# Fitting a helical minibinder to an aromatic patch on a response regulator

Exposed aromatic side chains offer a binder plenty of nonpolar surface, but covering them takes a close fit, and any polar neighbors buried along the way need new hydrogen-bond partners. The target here, a putative two-component response regulator from Sphingomonas, poses this problem. Its Phe75, Trp100, Trp103 and Phe104 lie in helices, near the charged Asp76 and Arg79 and the loop residue Thr73. All structures and outcomes below come from computation, and no affinity has been measured.

Target sequence: MSCTDVVKLLDGLRVLVVEDEPLIGMAVEEAIRDAGGLAEHVDSDRAAYSRLQDGARTLDALIVDVNLGEGTTGFDVARFARRLNARLPVVYLSGGPEEWATWFGVDDATFLAKPVTDAELVQTIARLSGREDGPPCQMPHPA

Starting binder, 67 residues: MSKLRKELVEILYERYSGNLEFLGKLMKVVEEYPVEEMLDKLIEVMEEEGEYDEEVLEKLVEAIENN

In silico complex, binder last:
């Protein structure tokens, strides 16, 4: 494999991952990093609120599990995030029905059912961030 | 969703977000039933699941009566 591959699909994108199950969080974080992204993983709503208060505007996307075990839900985290960064792309991960995102989710959020594949996750983040899908056209157009 | 229904969602979410499966059952009632039947059906689901809460019902009644 060549180290001269084109710029990776998520290159430079900063993504906060909020997921209380450690193996899922690590897998999501790894998928983002393998695609060139800067993943930060927190495992609770409380840690998510702290990180968002420290700089929600530095984030390019929020990936949040709906069910965070104890405390508030991923819907609450996303609402908090949007108050601090109104256009932040939000992806909900859920083992529950998609209808929950319709009822409780922030506007213009994307829902991904667990289990999610690495490809599905990466492509979703890329799409929400305005990135092209495909290797040969990562170069900027001459303006 | 109507303004009233959104208000009802907020009331139910505030109390029941700790049990999203149960909250989802309540939301199907809010989504599928007309307002005049909705309260009775919500009470029925709450009683069946052992999640009856008088304070929540008072808020729901107040919201419905103010619309």
């Amino acid at each position: 494999m060549s180290c001269t591959d084109v710029v990776k699909l998520l290159d430079g994108l900063r993504v906060l991952v909020v997921e209380d199950e450690p193996l899922i969080g690590m897998a999501v974080e790894e998928a983002i990093r393998d695609a060139g992204g800067l993943a930060e993983h927190v495992d609770s709503d409380r840690a998510a609120y702290s990180r968002l208060q420290d700089g929600a505007r530095t984030l390019d996307a929020l990936i949040v599990d709906v069910n965070l075990g104890e405390g508030t839900t991923g819907f609450d985290v996303a609402r908090f995030a949007r108050r601090l960064n109104a256009r932040l792309p939000v992806v909900y991960l859920s083992g529950g029905p998609e209808e929950w995102a319709t009822w409780f989710g922030v506007d213009d959020a994307t829902f991904l059912a667990k289990p999610v594949t690495d490809a599905e996750l990466v492509q979703t983040i890329a799409r929400l961030s305005g990135r092209e899908d495909g290797p040969p056209c990562q170069m900027p157009h001459p303006a | 969703m109507s303004k009233l229904r959104k208000e009802l969602v907020e009331i139910l979410y505030e109390r029941y977000s700790g049990n999203l499966e149960f909250l989802g059952k309540l939301m199907k009632v809010v989504e599928e039933y007309p307002v005049e039947e909705m309260l009775d059906k919500l009470i029925e689901v709450m009683e069946e699941e052992g999640e009856y809460d008088e304070e929540v019902l008072e808020k729901l009644v107040e919201a419905i009566e103010n619309n």

From the binder's first helix, Val9 rests on target Phe104, while Tyr13 hydrogen-bonds to Thr73 and Asp76 and lies against Phe75, Asp76 and Phe104. From the second, Leu20 meets target Thr73 and Trp100, Glu21 meets Trp100, and Leu23, Met27 and Glu31 cover Trp103 and Phe104 between them. Binder Lys28 forms a salt bridge with target Glu99.

Each round is compared with the parent sequence, the best design up to that point. All mutations are in the binder.

## The helices facing the aromatic patch

Round 1 introduces K25L/E49H, and predicted affinity is essentially unchanged. These positions, in the second and third helices, make no lasting contact with the target before or after mutation, so their charges appear dispensable here. The parent sequence stays as it is.

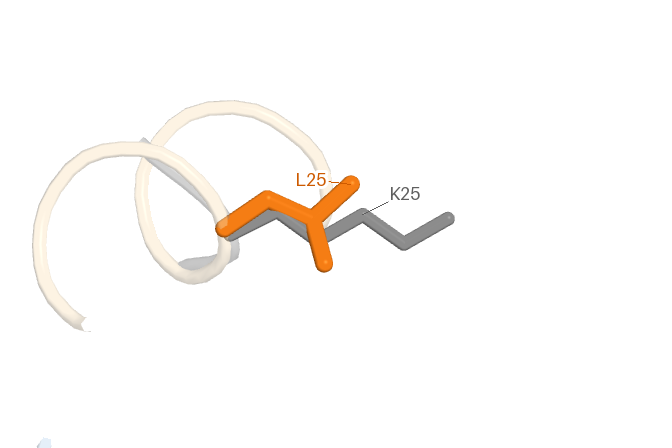
The site of K25L, with no target residue near enough to draw; close-ups show the old side chain in gray, the new one in orange and target residues in blue. Throughout, dashed lines are the polar contacts of just the one model drawn; a bond that most other predictions lack is treated as absent in the text.

In round 2, L23W/E31L is predicted to impair binding severely. Leu23 had rested on target Phe104 and Glu31 on Trp103, but the variant has no reliable placement on the target. A bulky indole may not fit beside Phe104, although the loss of the polar glutamate could also matter. Neither mutation is kept.

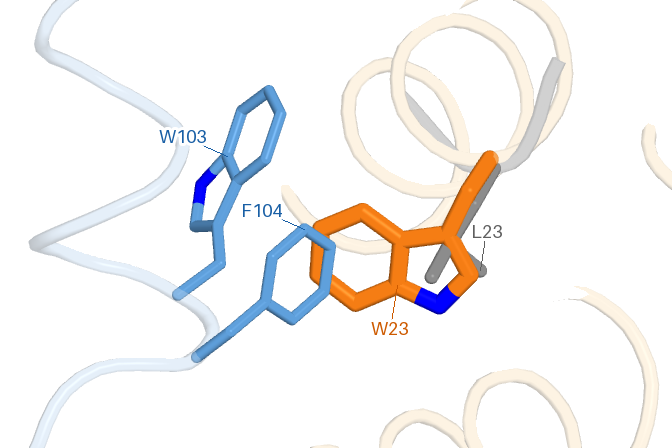
L23W beside target Trp103 and Phe104, with the variant superposed on the earlier design's pose.

Round 3 tests Y13F/M27F, for which predicted affinity is far lower. No credible complex emerges, and the pair is dropped. Phenylalanine lacks the hydroxyl that lets Tyr13 hydrogen-bond to target Thr73 and Asp76. At position 27, it replaces a flexible chain spanning target Trp103 and Phe104 with a rigid ring. Either change could spoil the fit.

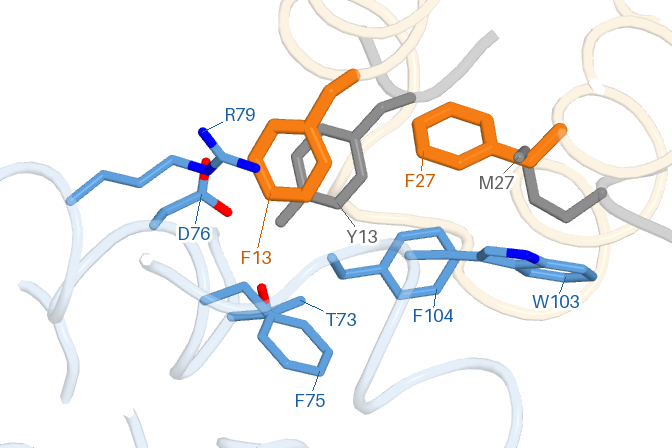
Y13F and M27F with target Thr73, Phe75, Asp76, Arg79, Trp103 and Phe104.

V9M/Y13M/S17F/E21I, in round 4, is expected to reduce affinity sharply and is also discarded. The mutations alter contacts with target Phe104 and Trp100, remove the ring and hydroxyl of Tyr13, and enlarge the loop residue Ser17, which only grazed target Thr73. The binding mode becomes uncertain, suggesting that nonpolar side chains alone do not satisfy this site.

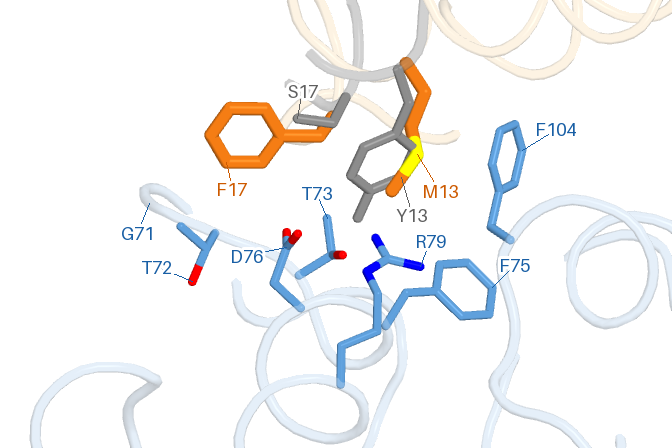
Y13M and S17F near target Thr73, Phe75, Asp76, Arg79 and Phe104.

Round 5 pairs E21A/L23I, which is predicted to diminish binding greatly. Alanine leaves less side chain to lie against target Trp100, while isoleucine puts a branch next to the backbone where Leu23 met Phe104. With no dependable model of the complex, these possible causes cannot be separated. The parent sequence is retained.

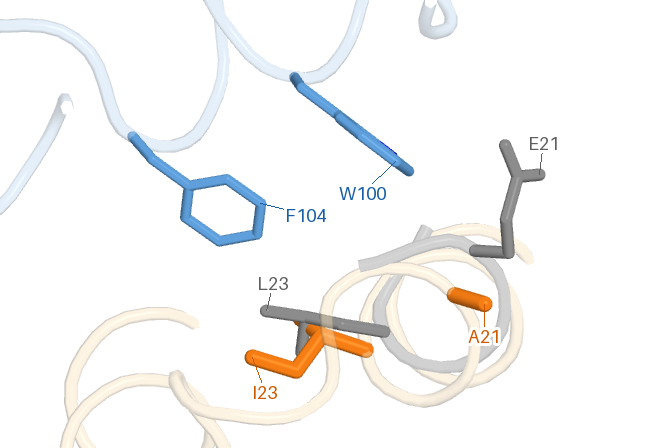
L23I and E21A with target Trp100 and Phe104.

With E21D/L23A/E51M/I64L in round 6, predicted affinity is higher. The shorter Asp21 still lies against target Trp100, and Ala23 only brushes Phe104. Binder Leu20 now reaches target Phe75 and Phe104 as well, although Val9 loses its contact with Phe104. Trimming the second helix may let Leu20 settle further into the patch. Met51, in a loop, and Leu64, in the fourth helix, stay clear of the target, and no single mutation can be credited. All four enter the parent sequence.

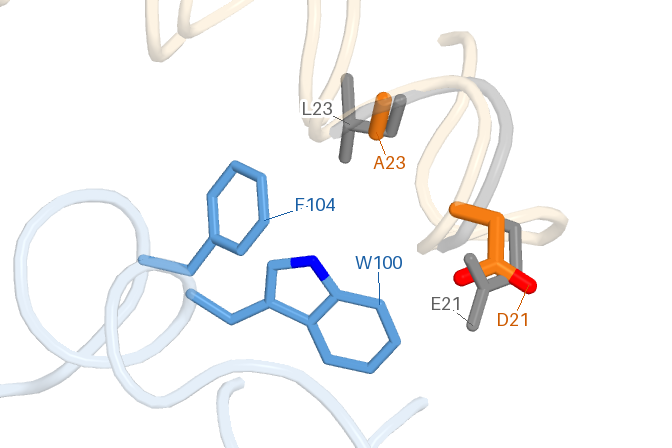
E21D and L23A with target Trp100 and Phe104.

## The interface rim and its supporting scaffold

Round 7 brings M1P/D21E/E48K/L64I, and binding is predicted to be heavily impaired. Met1 had skimmed target Trp103 and Asp21 had met Trp100, whereas positions 48 and 64 were outside the interface. The variant cannot be placed with confidence and is set aside. Glu21 and Ile64 both occur in the starting design, so the cause may be the terminal proline, the charge reversal at 48, or the combination.

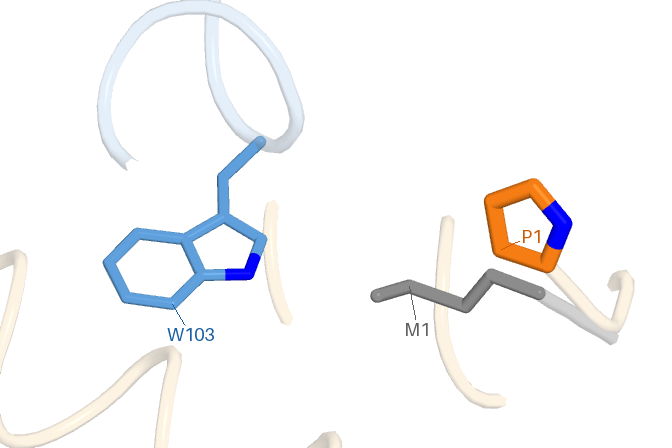
M1P near target Trp103, with the variant overlaid on the earlier design's pose.

The mutations of round 8, M1V/Y13H, are expected to reduce affinity drastically. No convincing binding mode remains, and they are not adopted. Histidine is aromatic and can hydrogen-bond, but it is shorter than tyrosine and may fail to reach target Thr73 and Asp76 while also covering Phe104. Valine at position 1 may additionally lose the light touch on Trp103.

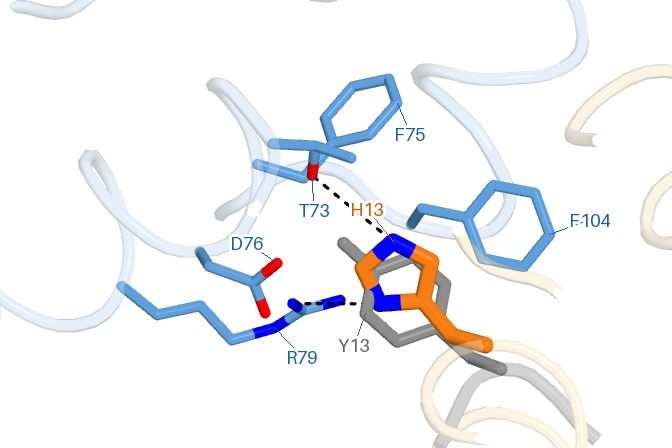
Y13H with target Thr73, Phe75, Asp76, Arg79 and Phe104.

Round 9 combines K25L/L57V and is predicted to boost binding. Neither position, in the second or fourth helix, engages the target, but binder Val9 regains its contact with target Phe104. An indirect adjustment of the helical bundle is plausible. K25L was part of a neutral pair in round 1, though the different parent and partner prevent assigning the gain to L57V. Both mutations are carried forward.

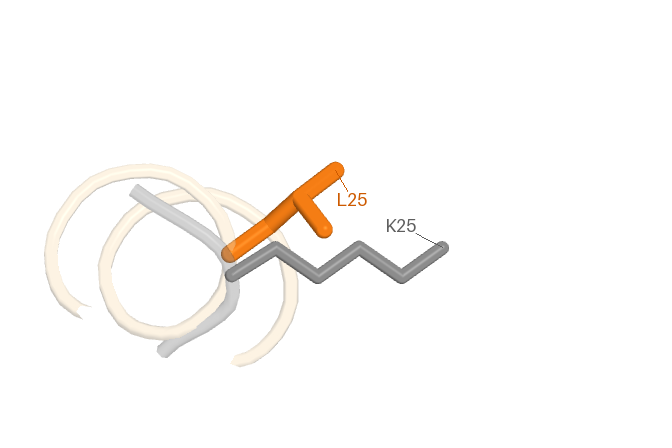
The site of K25L, with no target residue close enough to be shown.

For Y52I/L64I, in round 10, predicted affinity is much lower. Neither the loop position 52 nor the helical position 64 touches the target steadily in either design, so the contacts do not explain the loss. Altered packing within the binder is one possibility. The parent sequence keeps Tyr52 and Leu64.

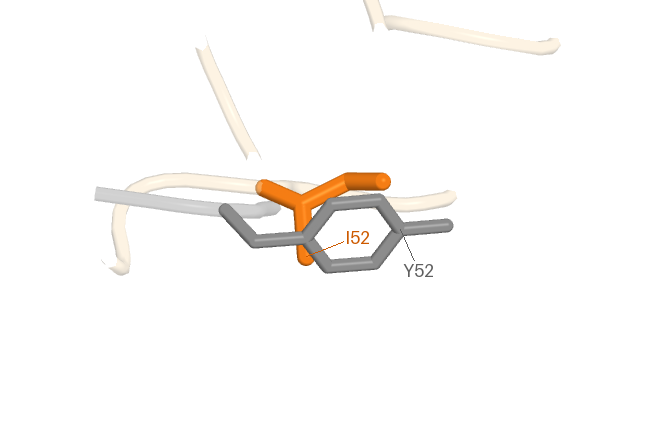
The site of Y52I, with no target residue within drawing range.

## Contacts around target Phe104 and Asp76

Round 11 makes V9A/M51K, which is predicted to diminish binding substantially. The binder shifts on the target, and Ala9 meets Trp103 where Val9 had met Phe104. Lys51 has no stable target contact, and neither did Met51. Either the smaller side chain or the new loop charge might underlie the movement, and the pair is not retained.

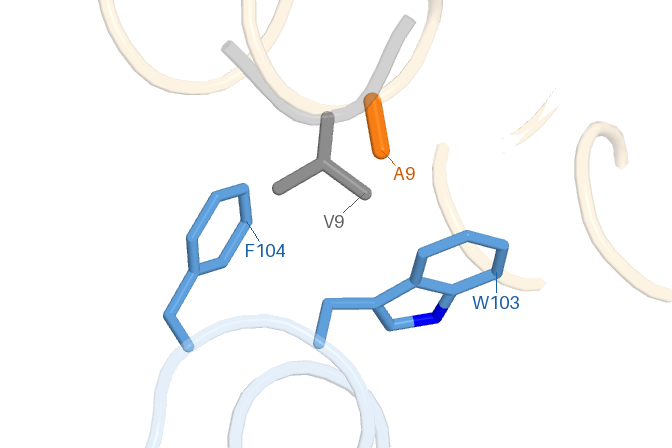
V9A with target Trp103 and Phe104, the old binder superposed on the new pose.

In round 12, E10D/Y13A/D21S/M27D is expected to reduce affinity steeply. In the parent sequence, Glu10 forms a salt bridge with target Arg79, which Tyr13 also touches. The mutations shorten that acid, strip away the tyrosine ring, alter the contact with target Trp100 and put a charge against Trp103 and Phe104, where burying it would probably be costly. No trustworthy complex is obtained, and the set is dropped.

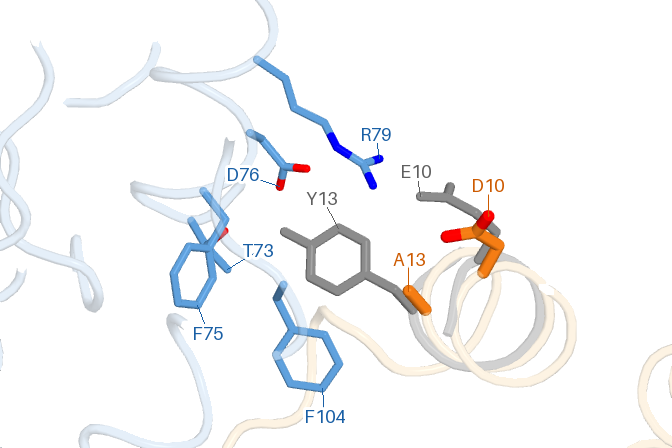
Y13A and E10D near target Thr73, Phe75, Asp76, Arg79 and Phe104, with the variant laid over the earlier design's pose.

V9A/L12I follows in round 13 and is predicted to improve binding. Here Ala9 stays on target Phe104, and its first-helix neighbor Ile12 remains outside the interface. Binder Met1 now rests against target Trp103, while Tyr13 gives up its contact with Arg79. Alanine can evidently serve at position 9, so the loss in round 11 probably depends on M51K or on the pairing. Both mutations join the parent sequence.

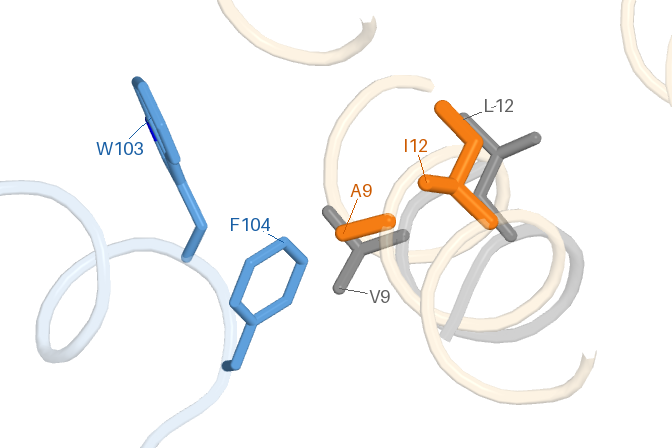
V9A and L12I with target Trp103 and Phe104.

Round 14 tries Y13Q/K28N, and predicted affinity is considerably lower. Gln13 preserves the hydrogen bonds to target Thr73 and Asp76, adds one to Arg79 and still touches Phe104. However, it no longer packs against Phe75 or Asp76, and binder Asp21 leaves target Trp100. Position 28 only grazes Trp103 in both designs. Hydrogen bonding seems unable to replace the broad face of the tyrosine ring, though K28N may contribute. The parent sequence is unchanged.

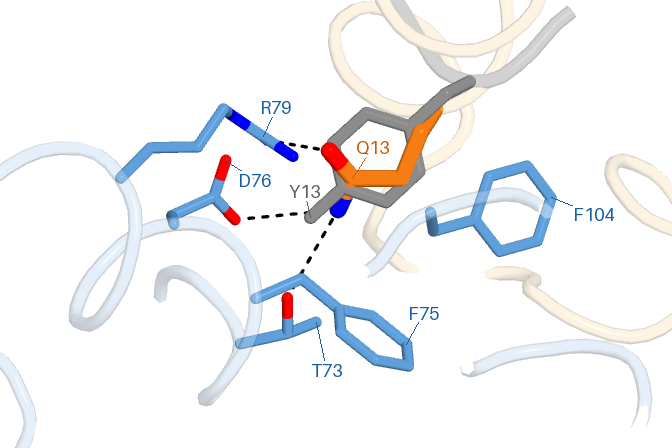
Y13Q with target Thr73, Phe75, Asp76, Arg79 and Phe104.

## Contacts around target Trp100

G18Y/L20K, in round 15, is predicted to impair binding profoundly. Leu20 had nestled among target Thr73, Phe75, Trp100 and Phe104, a largely nonpolar setting ill suited to a lysine charge. Gly18 made no steady target contact, but tyrosine could restrict its loop. The variant has no well-defined position on the target and is discarded.

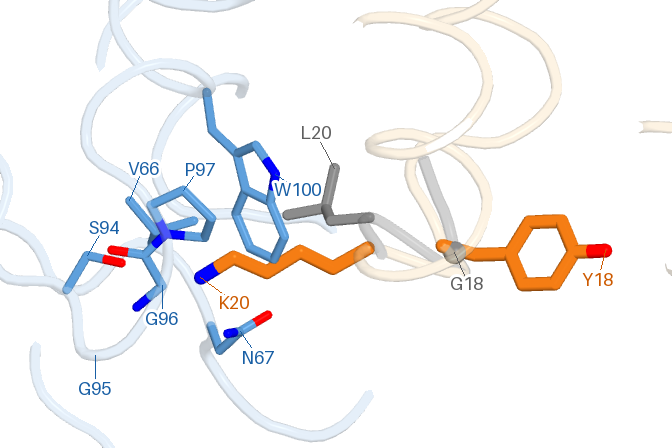
L20K and G18Y near target Val66, Asn67, Pro97 and Trp100, with the variant placed on the earlier design's pose.

Round 16 introduces L20M/E31I, for which predicted affinity is far lower. The binder moves, and Met20 touches target Asn67, Thr73 and Trp100 but misses Phe75 and Phe104. Ile31 lies against target Glu99 and Trp103 without the hydrogen bond that Glu31 made to Trp103. Ala9 gains target Trp103 and Met27 gains Trp100, while Tyr13 loses its packing on Asp76, Asp21 on Trp100 and Ala23 on Phe104. Leucine's branched shape, glutamate's hydrogen bond, or both may help set the binder's orientation. Neither mutation is kept.

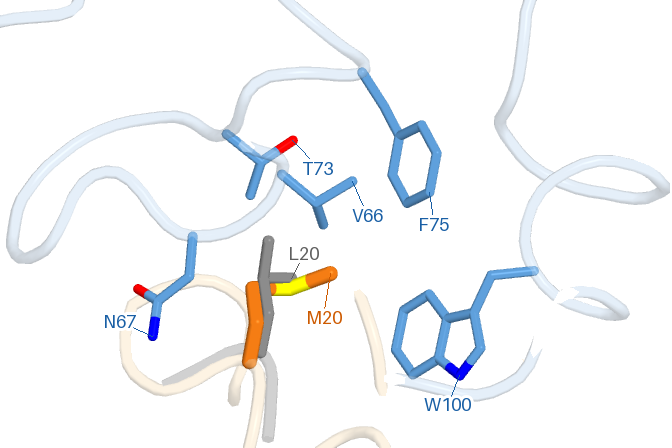
L20M with target Val66, Asn67, Thr73, Phe75 and Trp100, the old binder overlaid on the new pose.

## What this target asks of a binder

The best design is that of round 13, carrying V9A/L12I/E21D/L23A/K25L/E51M/L57V/I64L. Its interface is modelled with confidence, and its predicted affinity is far higher than that of the starting binder.

Final binder: MSKLRKELAEIIYERYSGNLDFAGLLMKVVEEYPVEEMLDKLIEVMEEEGMYDEEVVEKLVEALENN

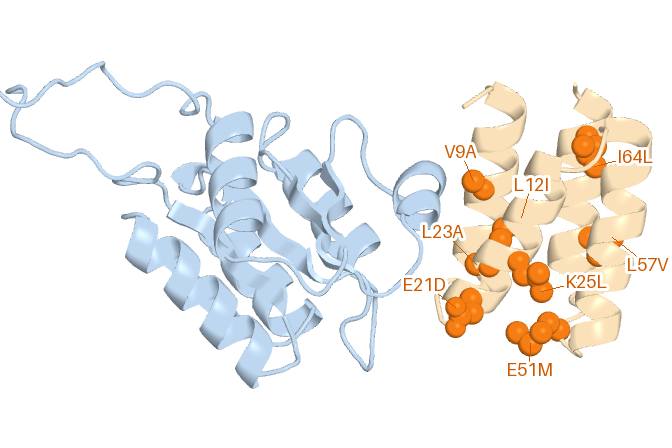
The final complex, with the target in pale blue, the binder in pale orange and side chains that differ from the start as orange spheres.

The predictions favor an interface built around binder Tyr13 and Leu20. Tyrosine supplies both a ring for target Phe75 and Phe104 and a hydroxyl for Thr73 and Asp76, while leucine fits among Thr73, Phe75, Trp100 and Phe104. Flexible Met27 spans target Trp103 and Phe104, with Met1 and a hydrogen-bonding Glu31 also on Trp103. Small side chains suffice around these contacts: alanines at 9 and 23 beside target Phe104, and aspartate at 21 beside Trp100.

Because every round changes several residues, individual preferences remain inferences. The predictions argue against replacing Tyr13 or Leu20, placing bulky or beta-branched residues at 23, introducing charge at 20 or 27, and making position 31 nonpolar. They also favor care with the supporting scaffold, where mutations that never touch the target can raise or lower predicted affinity.